# Stepwise mutation of a minibinder against a Bacilli acetyltransferase

The target was an acetyltransferase from Bacilli.

Target sequence: MMIIHPLAPYRQQVVPLFQRLWGATDMVVSSGQYDIRNLDGFVAVVEQQIVGVLSYVIKPDELEIISLDSLRPNQGIGSQLMHAAEQLVQEQQLQRIAVITTNDNLHALAFYQKRGYQIRAVFPDAVAKARAIKPEIPLVAENGLLIRDELQLAKKIQE

Starting binder sequence: DEEMRRIVEKVLKKLQARGASYSNVPGLEETYRNMFEAEGVTDEEELERYVKALFKLIIEAAQ

A model of the two together, with the target as the first chain:
Amino acid sequence: MMIIHPLAPYRQQVVPLFQRLWGATDMVVSSGQYDIRNLDGFVAVVEQQIVGVLSYVIKPDELEIISLDSLRPNQGIGSQLMHAAEQLVQEQQLQRIAVITTNDNLHALAFYQKRGYQIRAVFPDAVAKARAIKPEIPLVAENGLLIRDELQLAKKIQE
Amino acid sequence: DEEMRRIVEKVLKKLQARGASYSNVPGLEETYRNMFEAEGVTDEEELERYVKALFKLIIEAAQ
């Protein structure tokens, strides 16, 4: 049985897992630089194991998802983490929820759009700024697309 | 088994090189699926075994 918890009580477990998965704890996107050590979020837990992590920041009118990682395929982990984040947006009376992904990440684009998210902004060539900080970021994704642009998707939760 | 471990570790290194800025969402699934496909893992049942091994490695190493 999967249970969604706040991230903070699990931070000592989450930070090493994130470091192992991604090689670093920080994230650089057009909206800012963030670190999993300092972000709020949710974790998905099955049989006392963390199987998913969502991190976010709250801004005046929106919750921005900074990372969303599902560690088991095809078990609805991403959807349940998203649901928790969207419920928080409603509880906090924020207007919307937003997320940034890259142009090559076709699965992410499909995932968010199926859930009612719309492209709100495009940041052409924005990955170049991230690559200046992290030169190891590849130029080309495994699917053959350039890793080049960032796209913000957003969903209006309240009117 | 030994071949699977080699491929899984190679994919993990590629994920780490790509970094967390691109981990937004289940696109992680498309990313590692493409990486495994590039290593010749194309059968869906085999791919799911490789993916499970990848995340078992990550979870166990993170303690």

All structures and binding outcomes described here are computed predictions, not measurements.

## Step 1: Glu30Asp

Glu30Asp left predicted target engagement comparable to that of the parent, the best design so far. Glu30, in the binder's second helix, lay against target His107 and hydrogen-bonded to its backbone. Aspartate, one methylene shorter, kept the packing but lost the bond, which suggests that the bond contributed little. The starting design remained the parent.

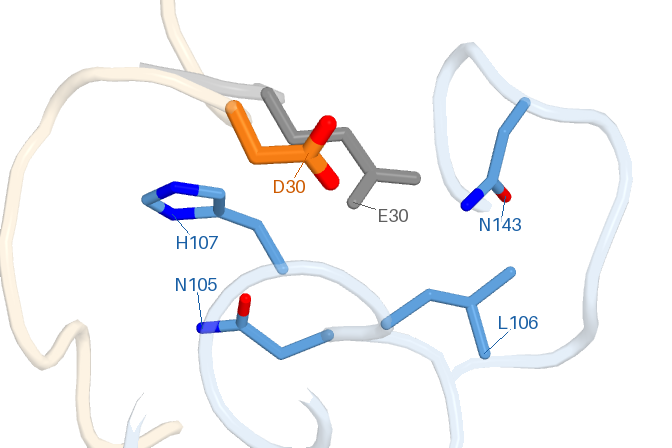
Glu30Asp near target Asn105 and His107, with the old side chain in gray, the new one in orange and target residues in blue. Dashes in these pictures mark polar contacts in a single prediction; the text follows the consensus of the predictions, so the two can differ.

## Step 2: Tyr22Trp

Tyr22Trp was expected to leave binding much as it was. Tyr22, in the loop between the binder's first two helices, contacted target Thr102, Val127, Ile137 and Ile147. The larger indole gave up Ile147, reached target Val29, Ile100, Thr101 and Ala130, and hydrogen-bonded to Glu150. The wider contact brought no clear advantage, and the mutation was not kept.

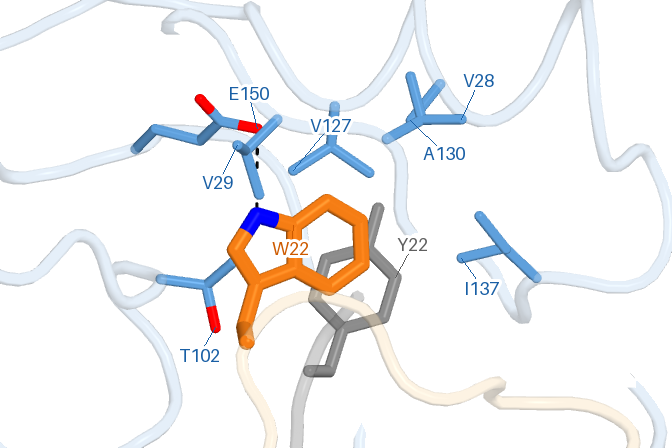
Tyr22Trp among target Val29, Thr102, Val127, Ile137 and Glu150.

## Step 3: Leu15Val/Gln16Leu/Ala62Trp

The Leu15Val/Gln16Leu/Ala62Trp variant was predicted to bind less strongly than the parent. In the binder's first helix, Leu15 and Gln16 had rested on target Trp22, with Gln16 also bonding to the backbone of target Arg20. Ala62, in the third helix, had met target Pro16 and Leu17. The variant could not be placed reliably on the target, so its contacts were unknown. Loss of the glutamine amide or crowding by tryptophan may have mattered, but no mutation was tested separately. All were discarded.

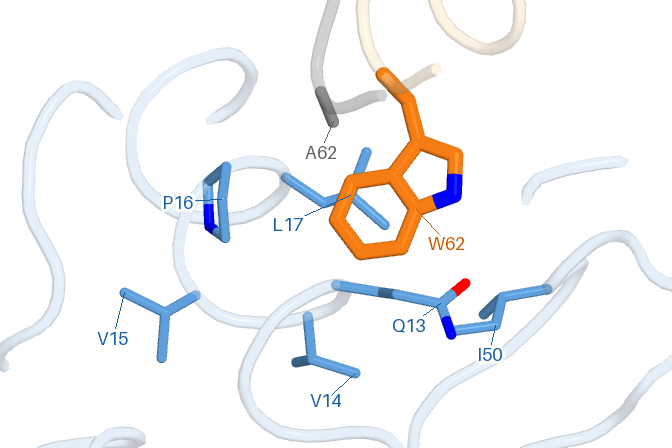
Ala62Trp beside target Gln13, Pro16 and Leu17.

## Step 4: Gln16Arg

With Gln16Arg, modeled engagement was similar to the parent's. Arginine preserved the hydrogen bond to the backbone of target Arg20 and the contacts with target Trp22 and Gly23. It also leaned on Arg20, bringing two positive charges together, so repulsion may have offset the added packing. Gln16 was retained.

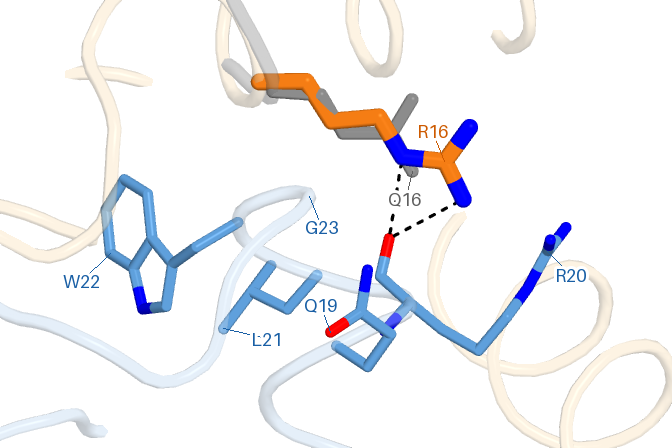
Gln16Arg beside target Arg20, Trp22 and Gly23.

## Step 5: Ile58Leu

Ile58Leu was expected to make little difference to binding. In the binder's third helix, Ile58 covered target Leu17 and Leu21. Leucine covered both and also reached target Arg20. This hydrophobic surface apparently accepted either branching pattern, and the parent was unchanged.

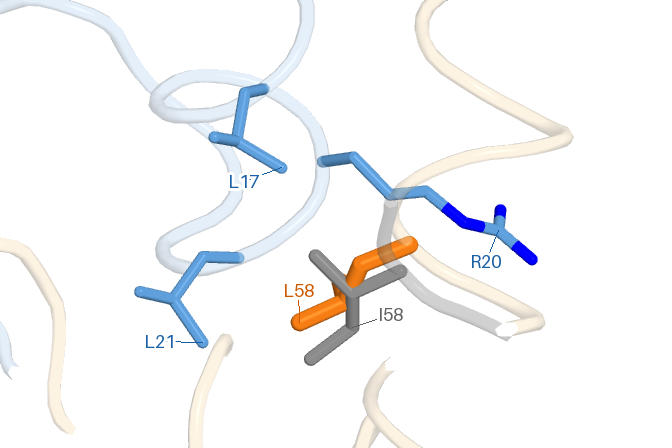
Ile58Leu with target Leu17, Arg20 and Leu21.

## Step 6: Val25Leu

The Val25Leu variant was computed to bind about as strongly as the parent. Valine in the binder's loop had touched target Ala108. Leucine instead lay against target Ser70 and Gly78, and its backbone hydrogen-bonded to that of target Leu68. One set of contacts seems to have replaced another of similar value, and the mutation was set aside.

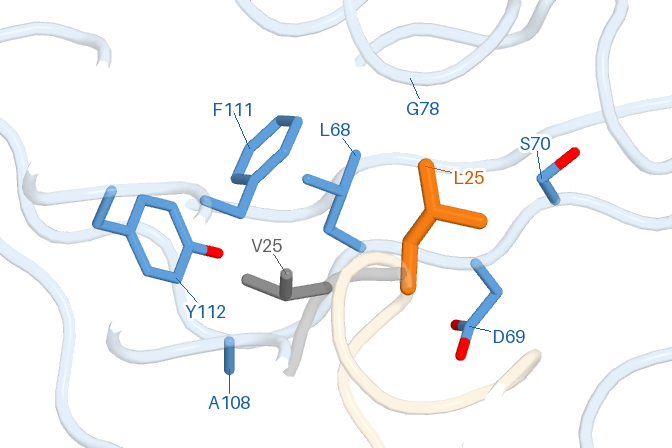
Val25Leu among target Leu68, Ser70, Gly78 and Ala108.

## Step 7: Leu12Phe/Pro26Leu/Ile58Val

The predicted effect of Leu12Phe/Pro26Leu/Ile58Val on engagement was about neutral. Binder position 12, in the first helix, only grazed the target with either side chain. In the loop, Leu26 kept proline's contacts with target Leu68 and Phe111, added Ala108 and Tyr112, and moved its backbone hydrogen bond from target His107 to Leu68. The smaller Val58 held target Leu21 but exchanged Leu17 for Arg20. Binder Gln16 and Ala20 also lost packing, so gains and losses may have canceled. None of the mutations was kept.

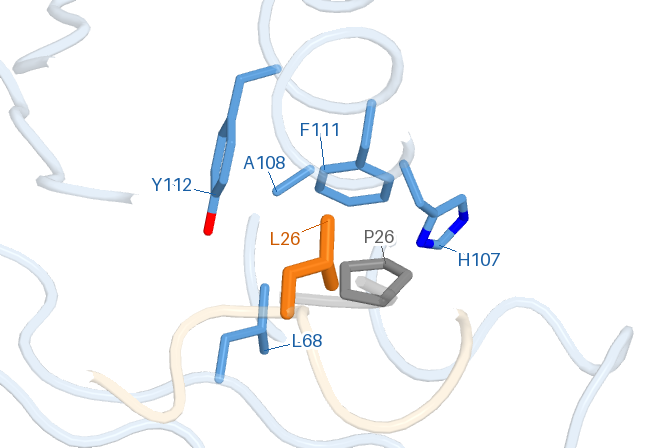
Pro26Leu among target Leu68, Ala108, Phe111 and Tyr112.

## Step 8: Tyr22Gly

Tyr22Gly was expected to improve binding. Removing the ring sacrificed its packing against target Thr102, Val127, Ile137 and Ile147, but glycine formed a main-chain hydrogen bond with the backbone of Thr102. Nearby, binder Arg18 gained a hydrogen bond to Thr102 and contact with Ile147, while the backbone of binder Gln16 bonded to target Lys134.

Since tyrosine and tryptophan had performed alike, a reasonable inference is that either ring held the loop away, whereas small, flexible glycine let the backbones meet. This variant became the parent.

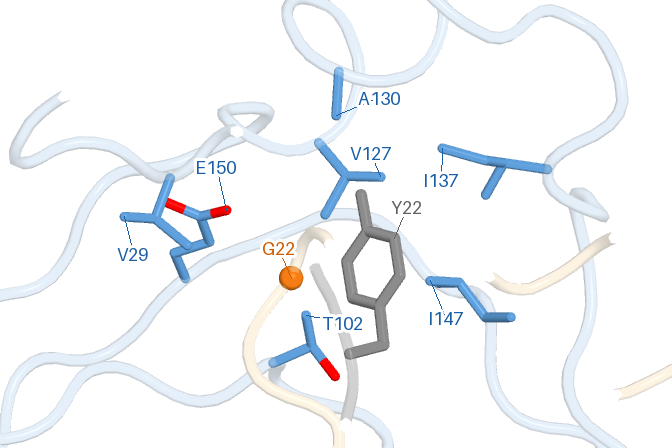
Tyr22Gly with target Thr102, Val127, Ile137 and Ile147.

## Step 9: Ala20Pro/Val25Asn/Tyr32Trp

The Ala20Pro/Val25Asn/Tyr32Trp variant was predicted to bind more strongly than the parent. Pro20 kept alanine's contacts with target Phe18, Trp22 and Met27, and its ring may have stiffened the binder's loop. Val25, which in this parent touched target Ser67 and Leu68, gave way to an asparagine whose backbone bonded to that of Leu68. In the second helix, Tyr32 had only brushed the target, whereas Trp32 settled against target Leu71.

No single mutation could be credited, and a similar backbone bond at position 25 had brought no net gain in step 6. All three were carried forward.

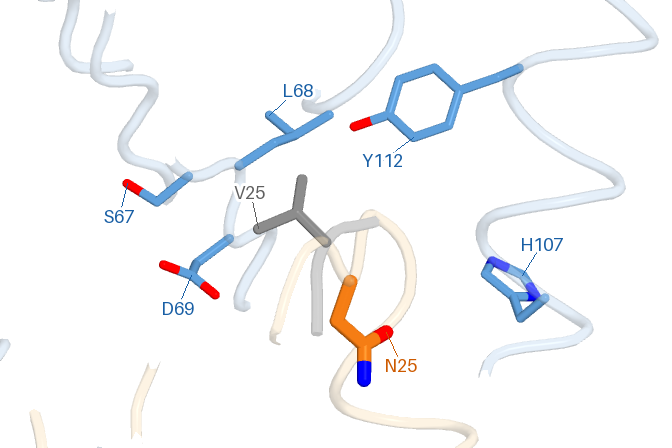
Val25Asn near target Ser67, Leu68 and Asp69.

## Step 10: Ser21Phe/Leu28Ile/Ile59Glu

With Ser21Phe/Leu28Ile/Ile59Glu, predicted engagement fell far below the parent's. Ser21 in the binder's loop had hydrogen-bonded to the backbone of target Val28. Phenylalanine lost that bond and occupied the surface vacated by binder Tyr22, while binder Arg18 lost its bond to target Thr102. In the second helix, Ile28 kept target Trp22 but traded Ser70 for Leu21. In the third, Glu59 remained peripheral, as isoleucine had been.

Returning a ring to this surface may have undone the benefit of Gly22, although the other mutations could have contributed. The variant was rejected.

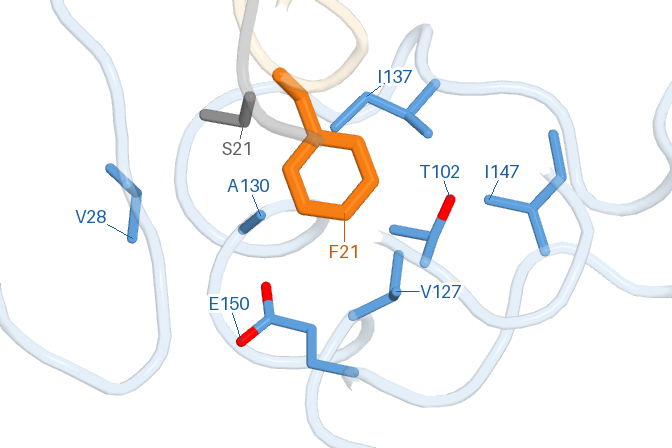
Ser21Phe among target Val28, Thr102, Val127, Ile137 and Ile147.

## Step 11: Lys14Met

Lys14Met was expected to leave binding essentially unchanged. Lys14, in the binder's first helix, formed a salt bridge with target Glu142, whereas uncharged methionine found no lasting partner. The bridge was apparently worth little, as is common when water competes for the charges. Lysine stayed in the parent.

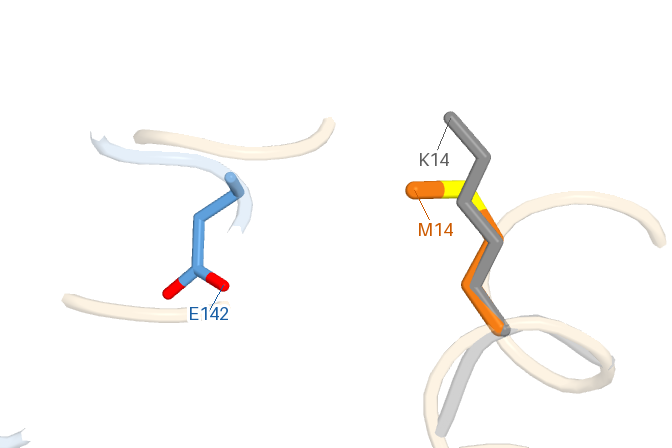
Lys14Met near target Glu142.

## Step 12: Gly27Pro

The Gly27Pro variant was computed to bind far less strongly than the parent. Gly27, at the end of the binder's loop, had made only glancing contact with target His107. Proline pressed against target Leu68, Ala108, Phe111 and Tyr112, but the binder shifted on the target. Binder Pro26 lost target Phe111, binder Phe55 lost target Arg72, and the backbone of binder Leu57 no longer bonded to target Arg20.

Proline cannot adopt many of the backbone angles open to glycine, so its local packing probably came at the cost of the overall fit. Gly27 was retained.

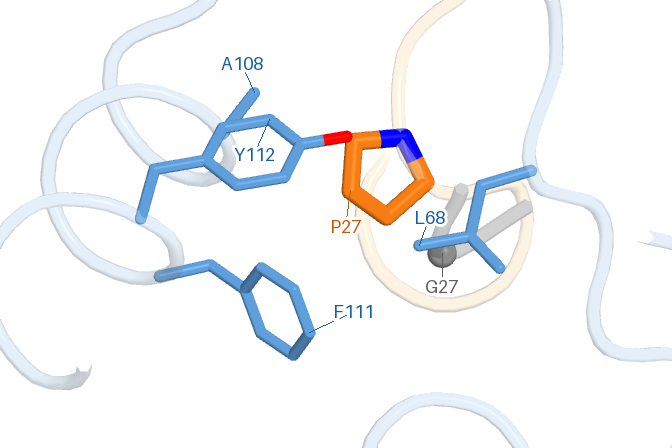
Gly27Pro near target Leu68, Ala108, Phe111 and Tyr112, with the old binder superimposed on the new pose.

## Step 13: Ile59Leu

Ile59Leu gave modeled engagement comparable to the parent's. Binder Ile59 skimmed target Gln49 and Ile50. Leucine also approached target Leu17 and Leu71 but packed firmly against none of these, which may explain its lack of effect. It was not adopted.

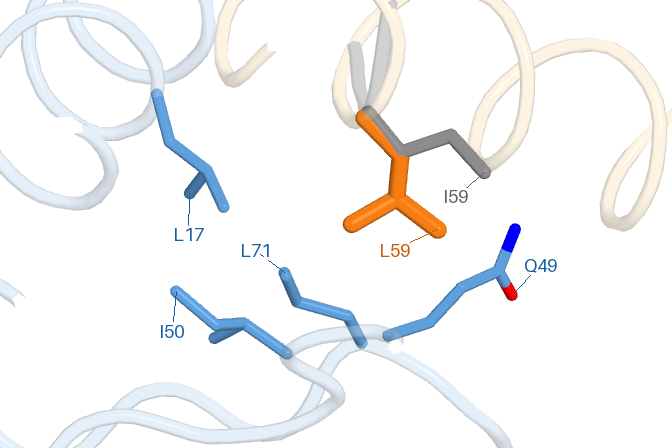
Ile59Leu near target Leu17, Gln49, Ile50 and Leu71.

## Step 14: Pro26Thr

Pro26Thr was expected to leave binding about the same. In this parent, binder Pro26 contacted target His107, Ala108 and Phe111, and its backbone bonded to target Ser70. Threonine kept only Phe111 and added target Leu68. The proline ring thus appeared dispensable, but replacing it offered no gain, and the parent stood.

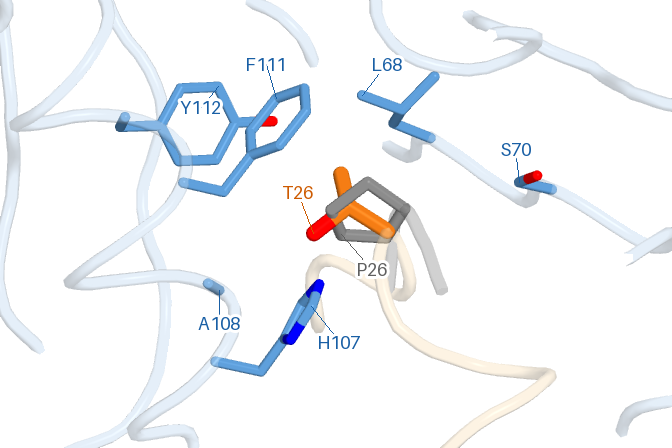
Pro26Thr among target Leu68, Ser70, Ala108 and Phe111.

## Step 15: Lys52Asp

The Lys52Asp variant was predicted to bind more strongly than the parent. Lys52, in the binder's third helix, had no persistent contact with the target. Aspartate reversed the charge and formed a salt bridge with target Arg72, the likely source of the gain. It may also have relieved longer-range repulsion between lysine and that arginine. This variant became the parent.

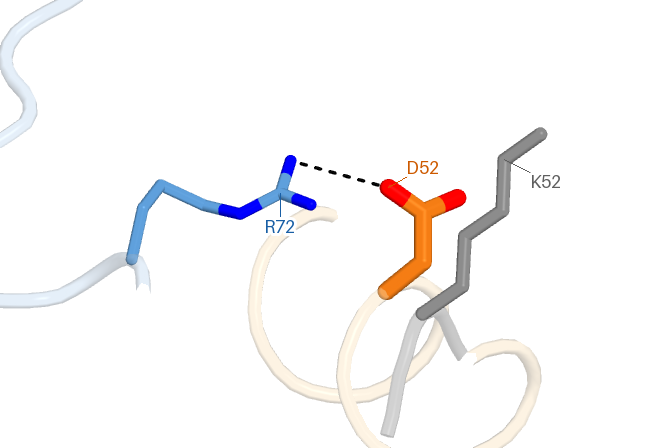
Lys52Asp beside target Arg72.

## Step 16: Ala17Ile/Pro26Phe/Glu30Thr

Ala17Ile/Pro26Phe/Glu30Thr sharply reduced predicted engagement. In the binder's first helix, Ile17 rested on target Glu136, which alanine had scarcely reached. Phe26 lay among target Leu68, Gly78, Phe111 and Tyr112, its backbone bonding to Leu68 in place of Ser70. Thr30 stayed against target His107 and added a bond to Asn105.

However, binder Ser21 and Asn24 lost their hydrogen bonds to the backbones of target Val28 and Leu68, respectively. The bulky phenylalanine may have displaced the loop, though its effect was not isolated. The mutations were discarded.

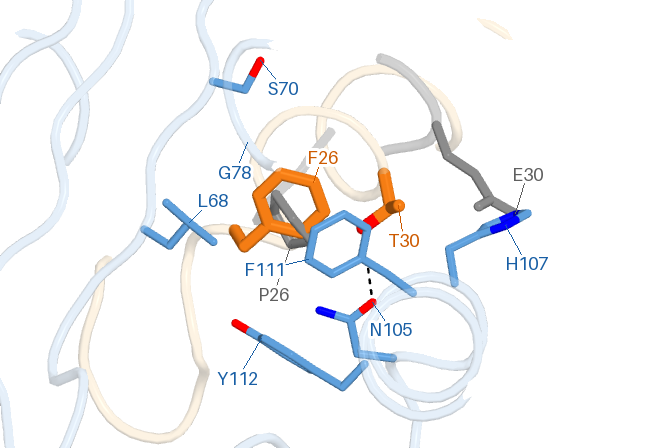
Pro26Phe/Glu30Thr among target Leu68, Asn105, His107, Phe111 and Tyr112.

## The final design

The best design was the parent established in step 15. It carried Ala20Pro/Tyr22Gly/Val25Asn/Tyr32Trp/Lys52Asp and was predicted to bind far better than the starting design, with a confidently modeled interface.

Final binder sequence: DEEMRRIVEKVLKKLQARGPSGSNNPGLEETWRNMFEAEGVTDEEELERYVDALFKLIIEAAQ

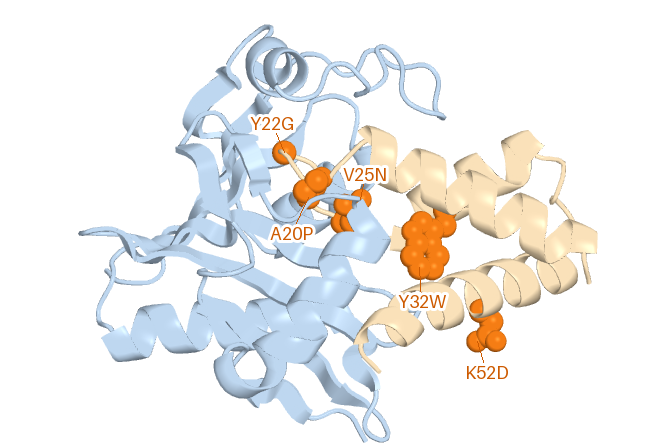
The final complex, with the target in pale blue, the binder in pale orange and side chains that differ from the start as orange spheres.

## What this target wants from a binder

The predictions favored a binder loop that hydrogen-bonded closely to the target backbone. Ser21 bonded to target Val28, Gly22 to Thr102, Asn24 to Leu68 and Ile100, and Asn25 to Leu68 and Ser70. Glycine was preferred at positions 22 and 27, and the best design had small polar side chains at 21, 24 and 25.

Hydrophobic packing surrounded this loop. Binder Leu15, Pro20 and Leu28 gathered around target Trp22, and binder Pro26 met target Phe111, where threonine also served. Isoleucine or leucine at binder position 58 covered target Leu17 and Leu21, while the binder's aromatic Trp32 and Phe55 lay on target Leu71. Among the charge pairs, aspartate at binder position 52 opposite target Arg72 was favored, whereas the bridge from binder Lys14 was dispensable.

The predictions argued against aromatic rings at binder position 22 and proline at 27. Large aromatics at 21, 26 and 62 were also suspect, although each appeared only alongside other mutations. Added side-chain contact tended to be a poor trade when it came with a shifted binder or the loss of the loop's hydrogen bonds.